# Nanobody variants against a muconolactone isomerase domain-containing protein

The target is a muconolactone isomerase domain-containing protein from Bacteroidota.

Target sequence: MNRIAVITTKYASNYPDVDFEALKQKEIPMVMKWKEEGIIENFFVRTDANGAMLFFKDMEMEQVANKIESLPFFPYLEKVEYIDLNKIF

Starting nanobody, numbered sequentially: EVQLLESGGGEVQPGGSLRLSCAASGFTFSSSTMSWYRQAPGKQREWVSTIFRAGYARYAESVKGRFTISRDNAKNTLYLQMSSLRAEDTAVYYCAKLNDYTIDFPFGPEQVDYWGQGTLVTVKP

The predicted pose of the binder on its target:
Amino acid sequence: MNRIAVITTKYASNYPDVDFEALKQKEIPMVMKWKEEGIIENFFVRTDANGAMLFFKDMEMEQVANKIESLPFFPYLEKVEYIDLNKIF
Amino acid sequence: EVQLLESGGGEVQPGGSLRLSCAASGFTFSSSTMSWYRQAPGKQREWVSTIFRAGYARYAESVKGRFTISRDNAKNTLYLQMSSLRAEDTAVYYCAKLNDYTIDFPFGPEQVDYWGQGTLVTVKP
């Protein structure tokens, strides 16, 4: 079964006028809904809060990109990587 | 075949305005990340602005507040509205389609999948 990992990087200090806590409160319910829909396997947030990793199941790159670009953090992401994966176990 | 055809370049006085257009074909425009770049004589091609598929835009610091990127997905057309033009804005302006699945700000030319032919903008002294 295929997976797509998405690795994001942001630096909140580059955007001092942005309320990232408010954006987080909008973003978490969106990702939780994707978990409920079965399209996300895992969601990790970096311990320094400067990014996340999301693992999507059985989706195409364009579908994943559309979902990532809908997230409240997207305008402030400095780097986004999309990695196509085969799940071994 | 991907095609990007720029138009709207020309001569303008300092402080003037121009609107550049880029007619796109050969790909699904509404799903693409599109950009403008420029190249002044004797200089390397530099990033000007990017618009993402959902309409969010980013700008080089040198053009913020003066230039506006936009897209019309119904017409498969990318625009750059340029205002308060200065002599240093003189360049060939290129329409570009970026790779859709890697974002690494700031957007260097290496991230471009397809280039247009360019349209010349000259700001008179």

All structures and binding outcomes here are computed predictions, not measurements.

## Contacts from CDR3 and CDR2

Trial 1 changes binder Asp104 to Phe, a predicted setback. The CDR3 aspartate lies against target Lys79. The phenylalanine variant cannot be placed reliably on the target, so contacts cannot explain the loss.

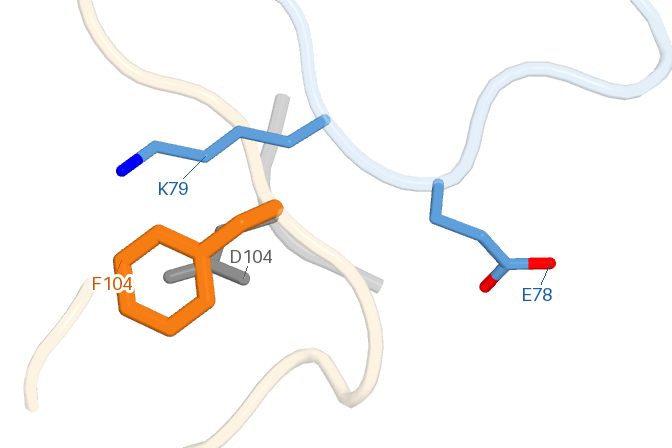
Asp104 to Phe near target Glu78 and Lys79, with the old side chain gray, the new one orange and target residues blue. The close-ups each come from a single predicted structure, whose polar contacts are dashed; a bond that most other predictions lack is treated as absent in the text.

Trial 2 changes binder Ala54 to Leu, and the model predicts improved binding. In CDR2, alanine only grazes target Glu69, whereas leucine rests against Asn66, Glu69 and Ser70 on a target helix. The longer side chain probably covers surface that alanine cannot reach. Binder Tyr101 also gains a backbone hydrogen bond with target Tyr82. Leu54 is kept.

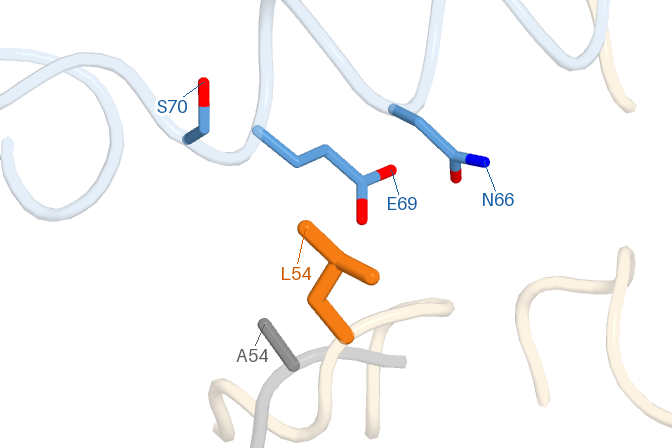
Ala54 to Leu beside target Asn66, Glu69 and Ser70.

In trial 3, binder Asp100 to Ser gives a better predicted binder than the best design so far. Both residues merely brush target Tyr82, so direct contacts do not explain the gain. Removing negative charge near a glutamate-rich site may help. Ser100 is carried forward.

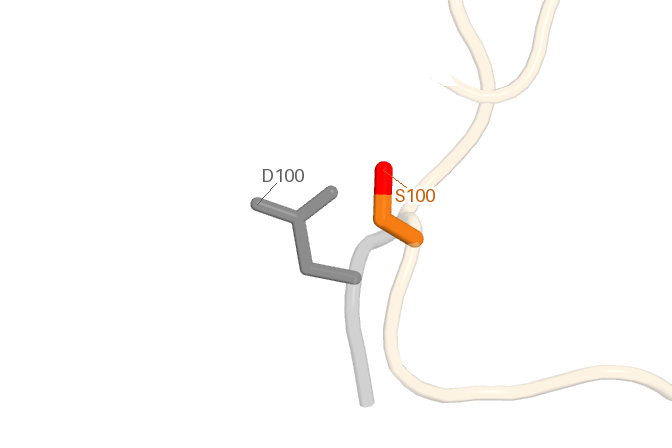
Asp100 to Ser, with no target residue close enough to draw.

Trial 4, binder Tyr56 to Val, is a predicted improvement. Both side chains lie against Phe74 and Pro75 in a target loop. A compact nonpolar group may fit this hydrophobic patch more comfortably, though the unchanged contacts leave the reason open. Val56 stays.

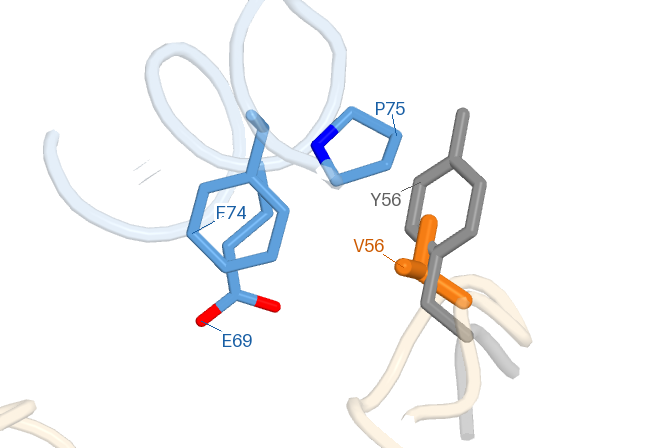
Tyr56 to Val near target Glu69, Phe74 and Pro75.

## Along the target helix

Trial 5 changes binder Arg53 to Phe, and modelled binding is severely impaired. Arginine forms a salt bridge with target Glu69; phenylalanine meets target Ala65 and makes a backbone hydrogen bond to Glu69, but cannot pair with its charge. Binder residues 54 to 56 gain similar backbone bonds, while binder Arg58 loses its salt bridge to target Glu78. The lost charge pairs probably outweigh these gains, and Arg53 remains.

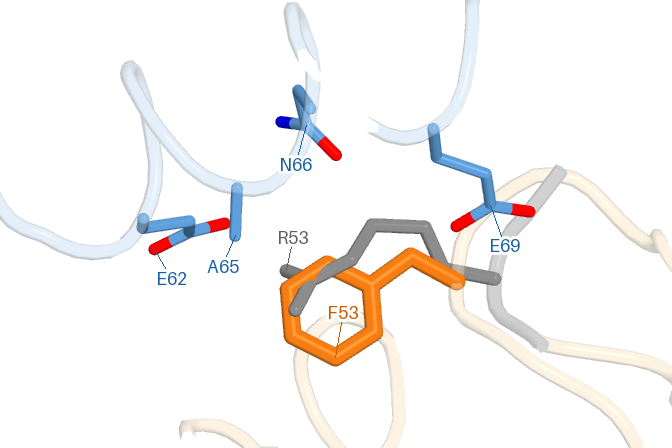
Arg53 to Phe facing target Glu62, Ala65, Asn66 and Glu69.

Trial 6 combines binder Ser31 to Arg, Leu54 to Val and Phe105 to Leu, giving a far poorer predicted binder than the best design so far. Arg31 turns a faint contact with target Glu62 into a salt bridge, but Val54 no longer reaches target Ser70. Leu105 keeps the backbone hydrogen bond with target Glu78 while losing the packing there. Reduced surface contact may be responsible, though no single change can be blamed. All are dropped.

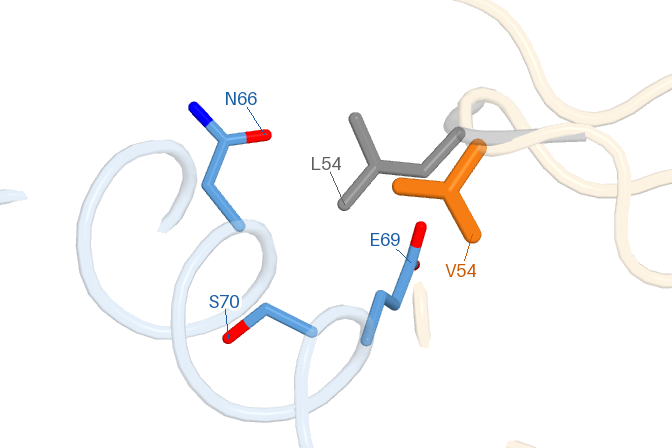
Leu54 to Val beside target Asn66, Glu69 and Ser70.

Trial 7, binder Tyr101 to Glu, is a computed setback. Tyrosine sits against target Met61, Ala65 and Tyr82, between helix and strand, and glutamate loses Met61. A charged group probably suits this largely nonpolar patch poorly. Tyr101 stays.

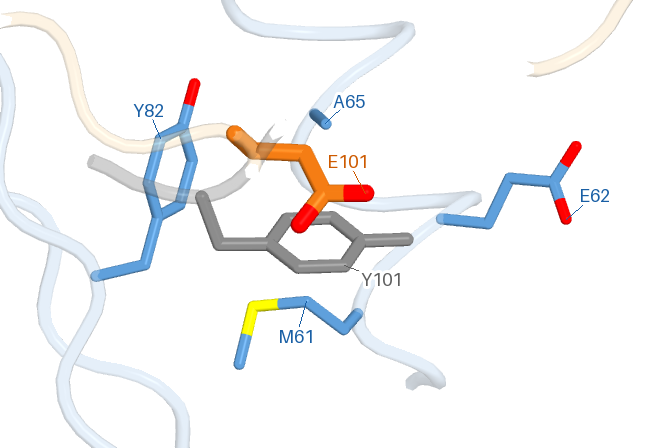
Tyr101 to Glu among target Met61, Glu62, Ala65 and Tyr82.

## The strand edge and nearby loops

For trial 8, binder Thr102 to Val, the model gives essentially unaltered binding. The two similarly shaped residues only skim target Val80, so the threonine hydroxyl seems to matter little here. Thr102 is retained.

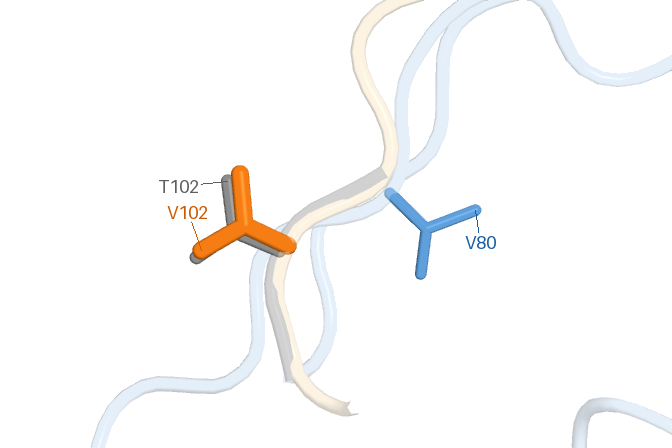
Thr102 to Val near target Val80.

Trial 9 combines binder Thr33 to Val, Arg58 to Lys and Pro106 to Asn, making a better predicted binder than the best design so far. Lys58 keeps the hydrogen bond to target Tyr15, bonds to the backbone of target Pro75 instead of Leu77, and gives up the salt bridge with target Glu78. Val33 gains a glancing contact with target Glu69, while position 106 has no steady contact before or after.

Elsewhere, binder Leu54 gains a backbone hydrogen bond to target Glu69 and binder Thr102 meets target Glu81, though binder Ile103 leaves target Phe74. The loops may settle better overall, but the credit cannot be divided. All three changes are carried forward.

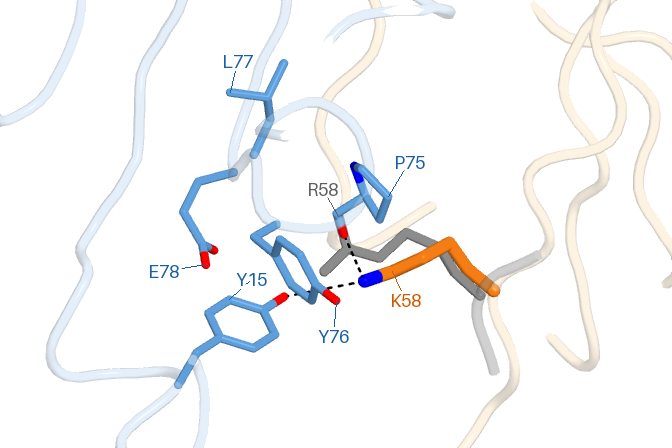
Arg58 to Lys near target Tyr15, Pro75, Tyr76, Leu77 and Glu78.

## Charged and nonpolar patches around the helix

Trial 10, binder Arg53 to Lys, is a large predicted setback. Arginine lies along target Ala65 and forms a salt bridge with Glu69. Lysine still touches Glu69, but pairs its charge with target Glu62 and hydrogen bonds to Asn66, while binder Leu54 loses target Ser70. Positive charge alone seems insufficient; the reach and flat guanidinium group of arginine probably matter. Arg53 stays.

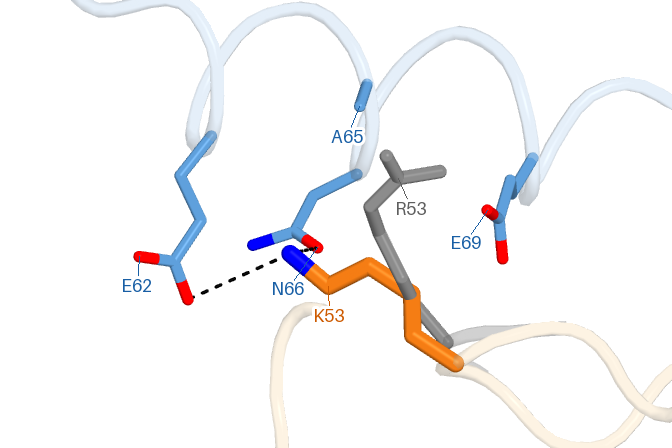
Arg53 to Lys facing target Glu62, Ala65, Asn66 and Glu69.

Trial 11 changes binder Tyr101 to Phe and leaves modelled binding about the same. Phenylalanine preserves the contacts with target Met61 and Tyr82, including the backbone hydrogen bond to Tyr82, and also meets Glu62. The hydroxyl appears dispensable, but the change is not adopted.

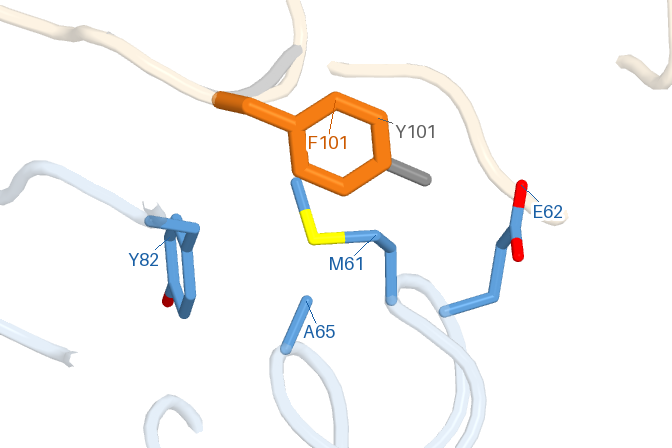
Tyr101 to Phe among target Met61, Glu62, Ala65 and Tyr82.

In trial 12, binder Arg53 to Asn yields a poorer predicted binder than the best design so far. The short, neutral asparagine hydrogen bonds to target Asn66 but loses the Ala65 contact and the Glu69 salt bridge. Binder Ser31 also loses its hydrogen bond to target Glu62. Phe, Lys and Asn all forfeit the bridge to Glu69, suggesting that it matters, though the contacts do not explain why Asn costs least. Arg53 is kept.

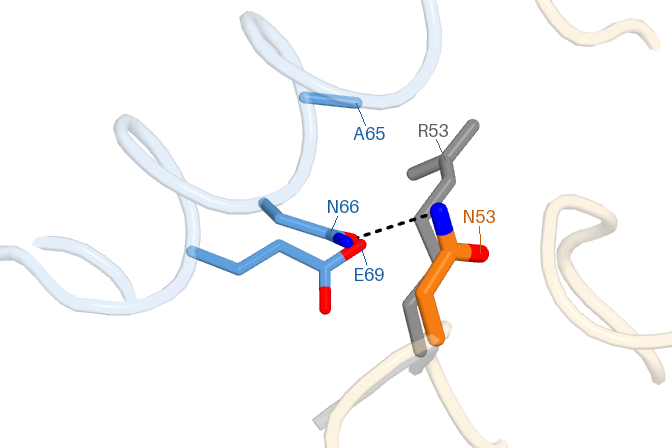
Arg53 to Asn beside target Ala65, Asn66 and Glu69.

Trial 13, binder Tyr101 to Met, is neutral in the prediction. Methionine likewise nestles against target Met61 and Tyr82 and keeps the backbone bond. Read alongside Phe and Glu, this suggests that nonpolar bulk matters more than an aromatic ring. Tyr101 remains.

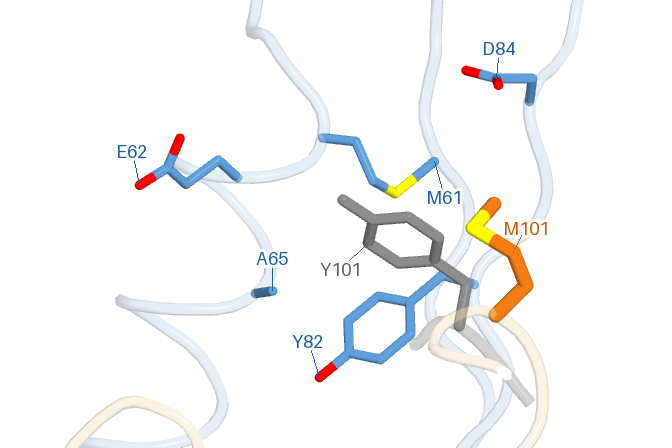
Tyr101 to Met near target Met61, Glu62, Ala65, Tyr82 and Asp84.

## Across the helix, loop and strand

Trial 14 combines binder Phe52 to Tyr, Thr102 to Val and Asp104 to Gly, and the model predicts greatly impaired binding. Tyr52 still meets target Glu69 and Phe74, Val102 loosens the contact with target Glu81, and position 104 stays marginal. Binder Lys58 trades its bond to target Tyr15 for one to the Leu77 backbone, and binder Phe105 leaves target Phe74. Glycine might make CDR3 too flexible, or the new hydroxyl might fit poorly, but these effects are not separated. None of the changes is kept.

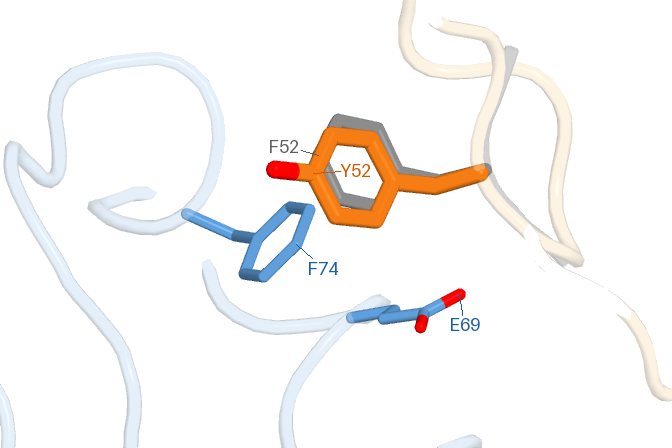
Phe52 to Tyr beside target Glu69 and Phe74.

In trial 15, binder Leu54 to Ser makes a poorer predicted binder than the best design so far. Serine adds a hydrogen bond to target Glu69 but no longer covers Asn66 or Ser70. As with alanine, a small side chain seems to leave useful helix surface unoccupied. Leu54 stays.

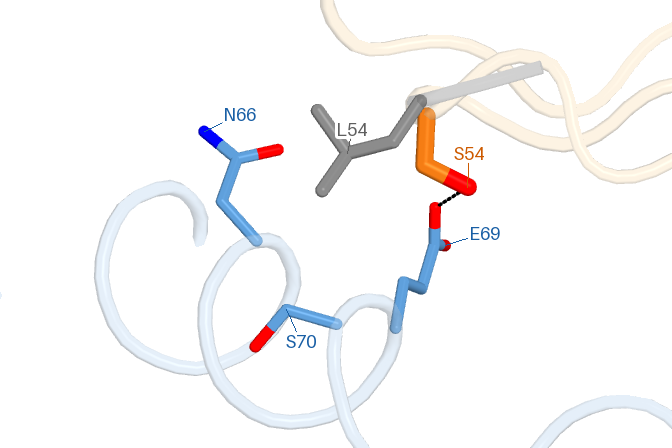
Leu54 to Ser beside target Asn66, Glu69 and Ser70.

Trial 16 brings together binder Val33 to Lys, Arg53 to Asn and Val56 to Leu, a predicted setback. Lys33 forms a salt bridge with target Glu69 as Asn53 gives one up, and Leu56 retains target Phe74 and Pro75. Asn53 alone is also unfavorable, so supplying the charge from another position apparently fails to replace arginine in this combination. The changes are discarded.

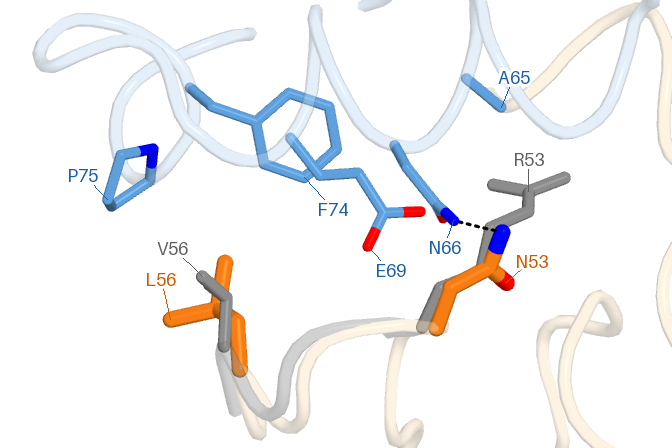
Arg53 to Asn and Val56 to Leu near target Ala65, Asn66, Glu69, Phe74 and Pro75.

Trial 17 combines binder Tyr101 to Phe, Thr102 to Lys and Ile103 to Val, with modelled binding essentially unaltered. Phe101 retains target Met61 and Tyr82, and Lys102 rests on target Glu81 as threonine does. Val103 loses the packing against target Val80 but preserves the backbone hydrogen bond. The intact backbone pairing may explain this tolerance, although opposing effects could cancel. These changes are not adopted.

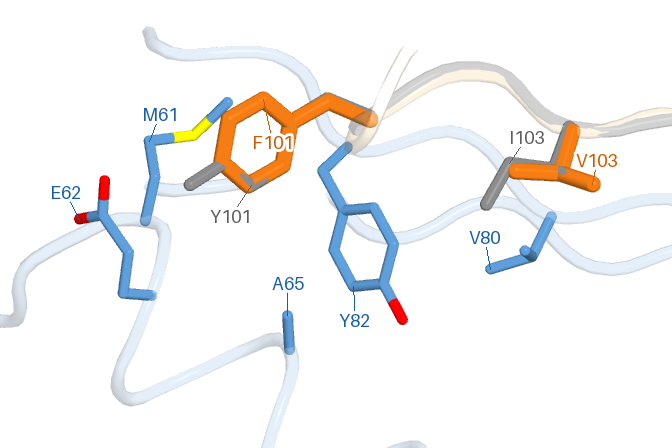
Tyr101 to Phe and Ile103 to Val near target Met61, Glu62, Ala65, Val80 and Tyr82.

## The whole interface

The best design overall comes from trial 9. It carries Val33, Leu54, Val56, Lys58, Ser100 and Asn106, has a confidently modelled interface, and is predicted to bind far better than the start.

Final sequence: EVQLLESGGGEVQPGGSLRLSCAASGFTFSSSVMSWYRQAPGKQREWVSTIFRLGVAKYAESVKGRFTISRDNAKNTLYLQMSSLRAEDTAVYYCAKLNSYTIDFNFGPEQVDYWGQGTLVTVKP

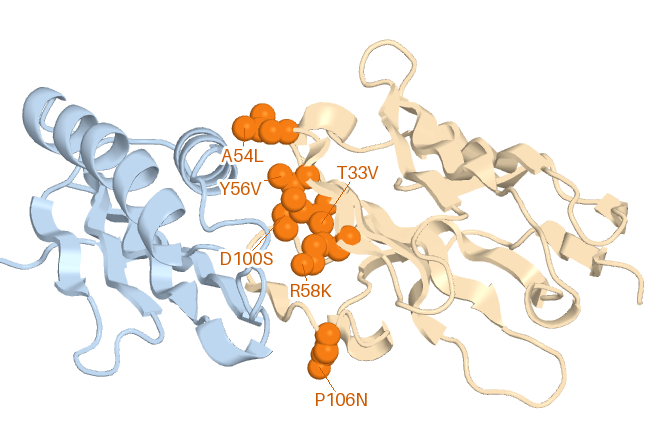
The final complex, with the target pale blue, the binder pale orange and side chains that differ from the start as orange spheres.

Against the target helix, the predictions favor arginine at binder position 53, paired with target Glu69, and a leucine-sized nonpolar side chain at 54, spanning target Asn66 to Ser70. At the target loop containing Phe74 and Pro75, they favor compact valine over tyrosine at binder position 56, alongside Phe52. Serine is preferred to aspartate at binder position 100, while Val33, Lys58 and Asn106 are supported only as a group.

Along the target strand, the favored design pairs the backbones of binder residues 101, 103 and 105 with target Tyr82, Val80 and Glu78. Binder position 101 does best with a large, mostly nonpolar side chain that reaches target Met61, with Tyr, Phe and Met about equal.

The predictions argue against replacing binder Arg53, even with lysine, shrinking Leu54, or placing glutamate at 101 or phenylalanine at 104. An added hydrogen bond or salt bridge does not reliably make up for lost packing or for losing the arginine's pairing with target Glu69.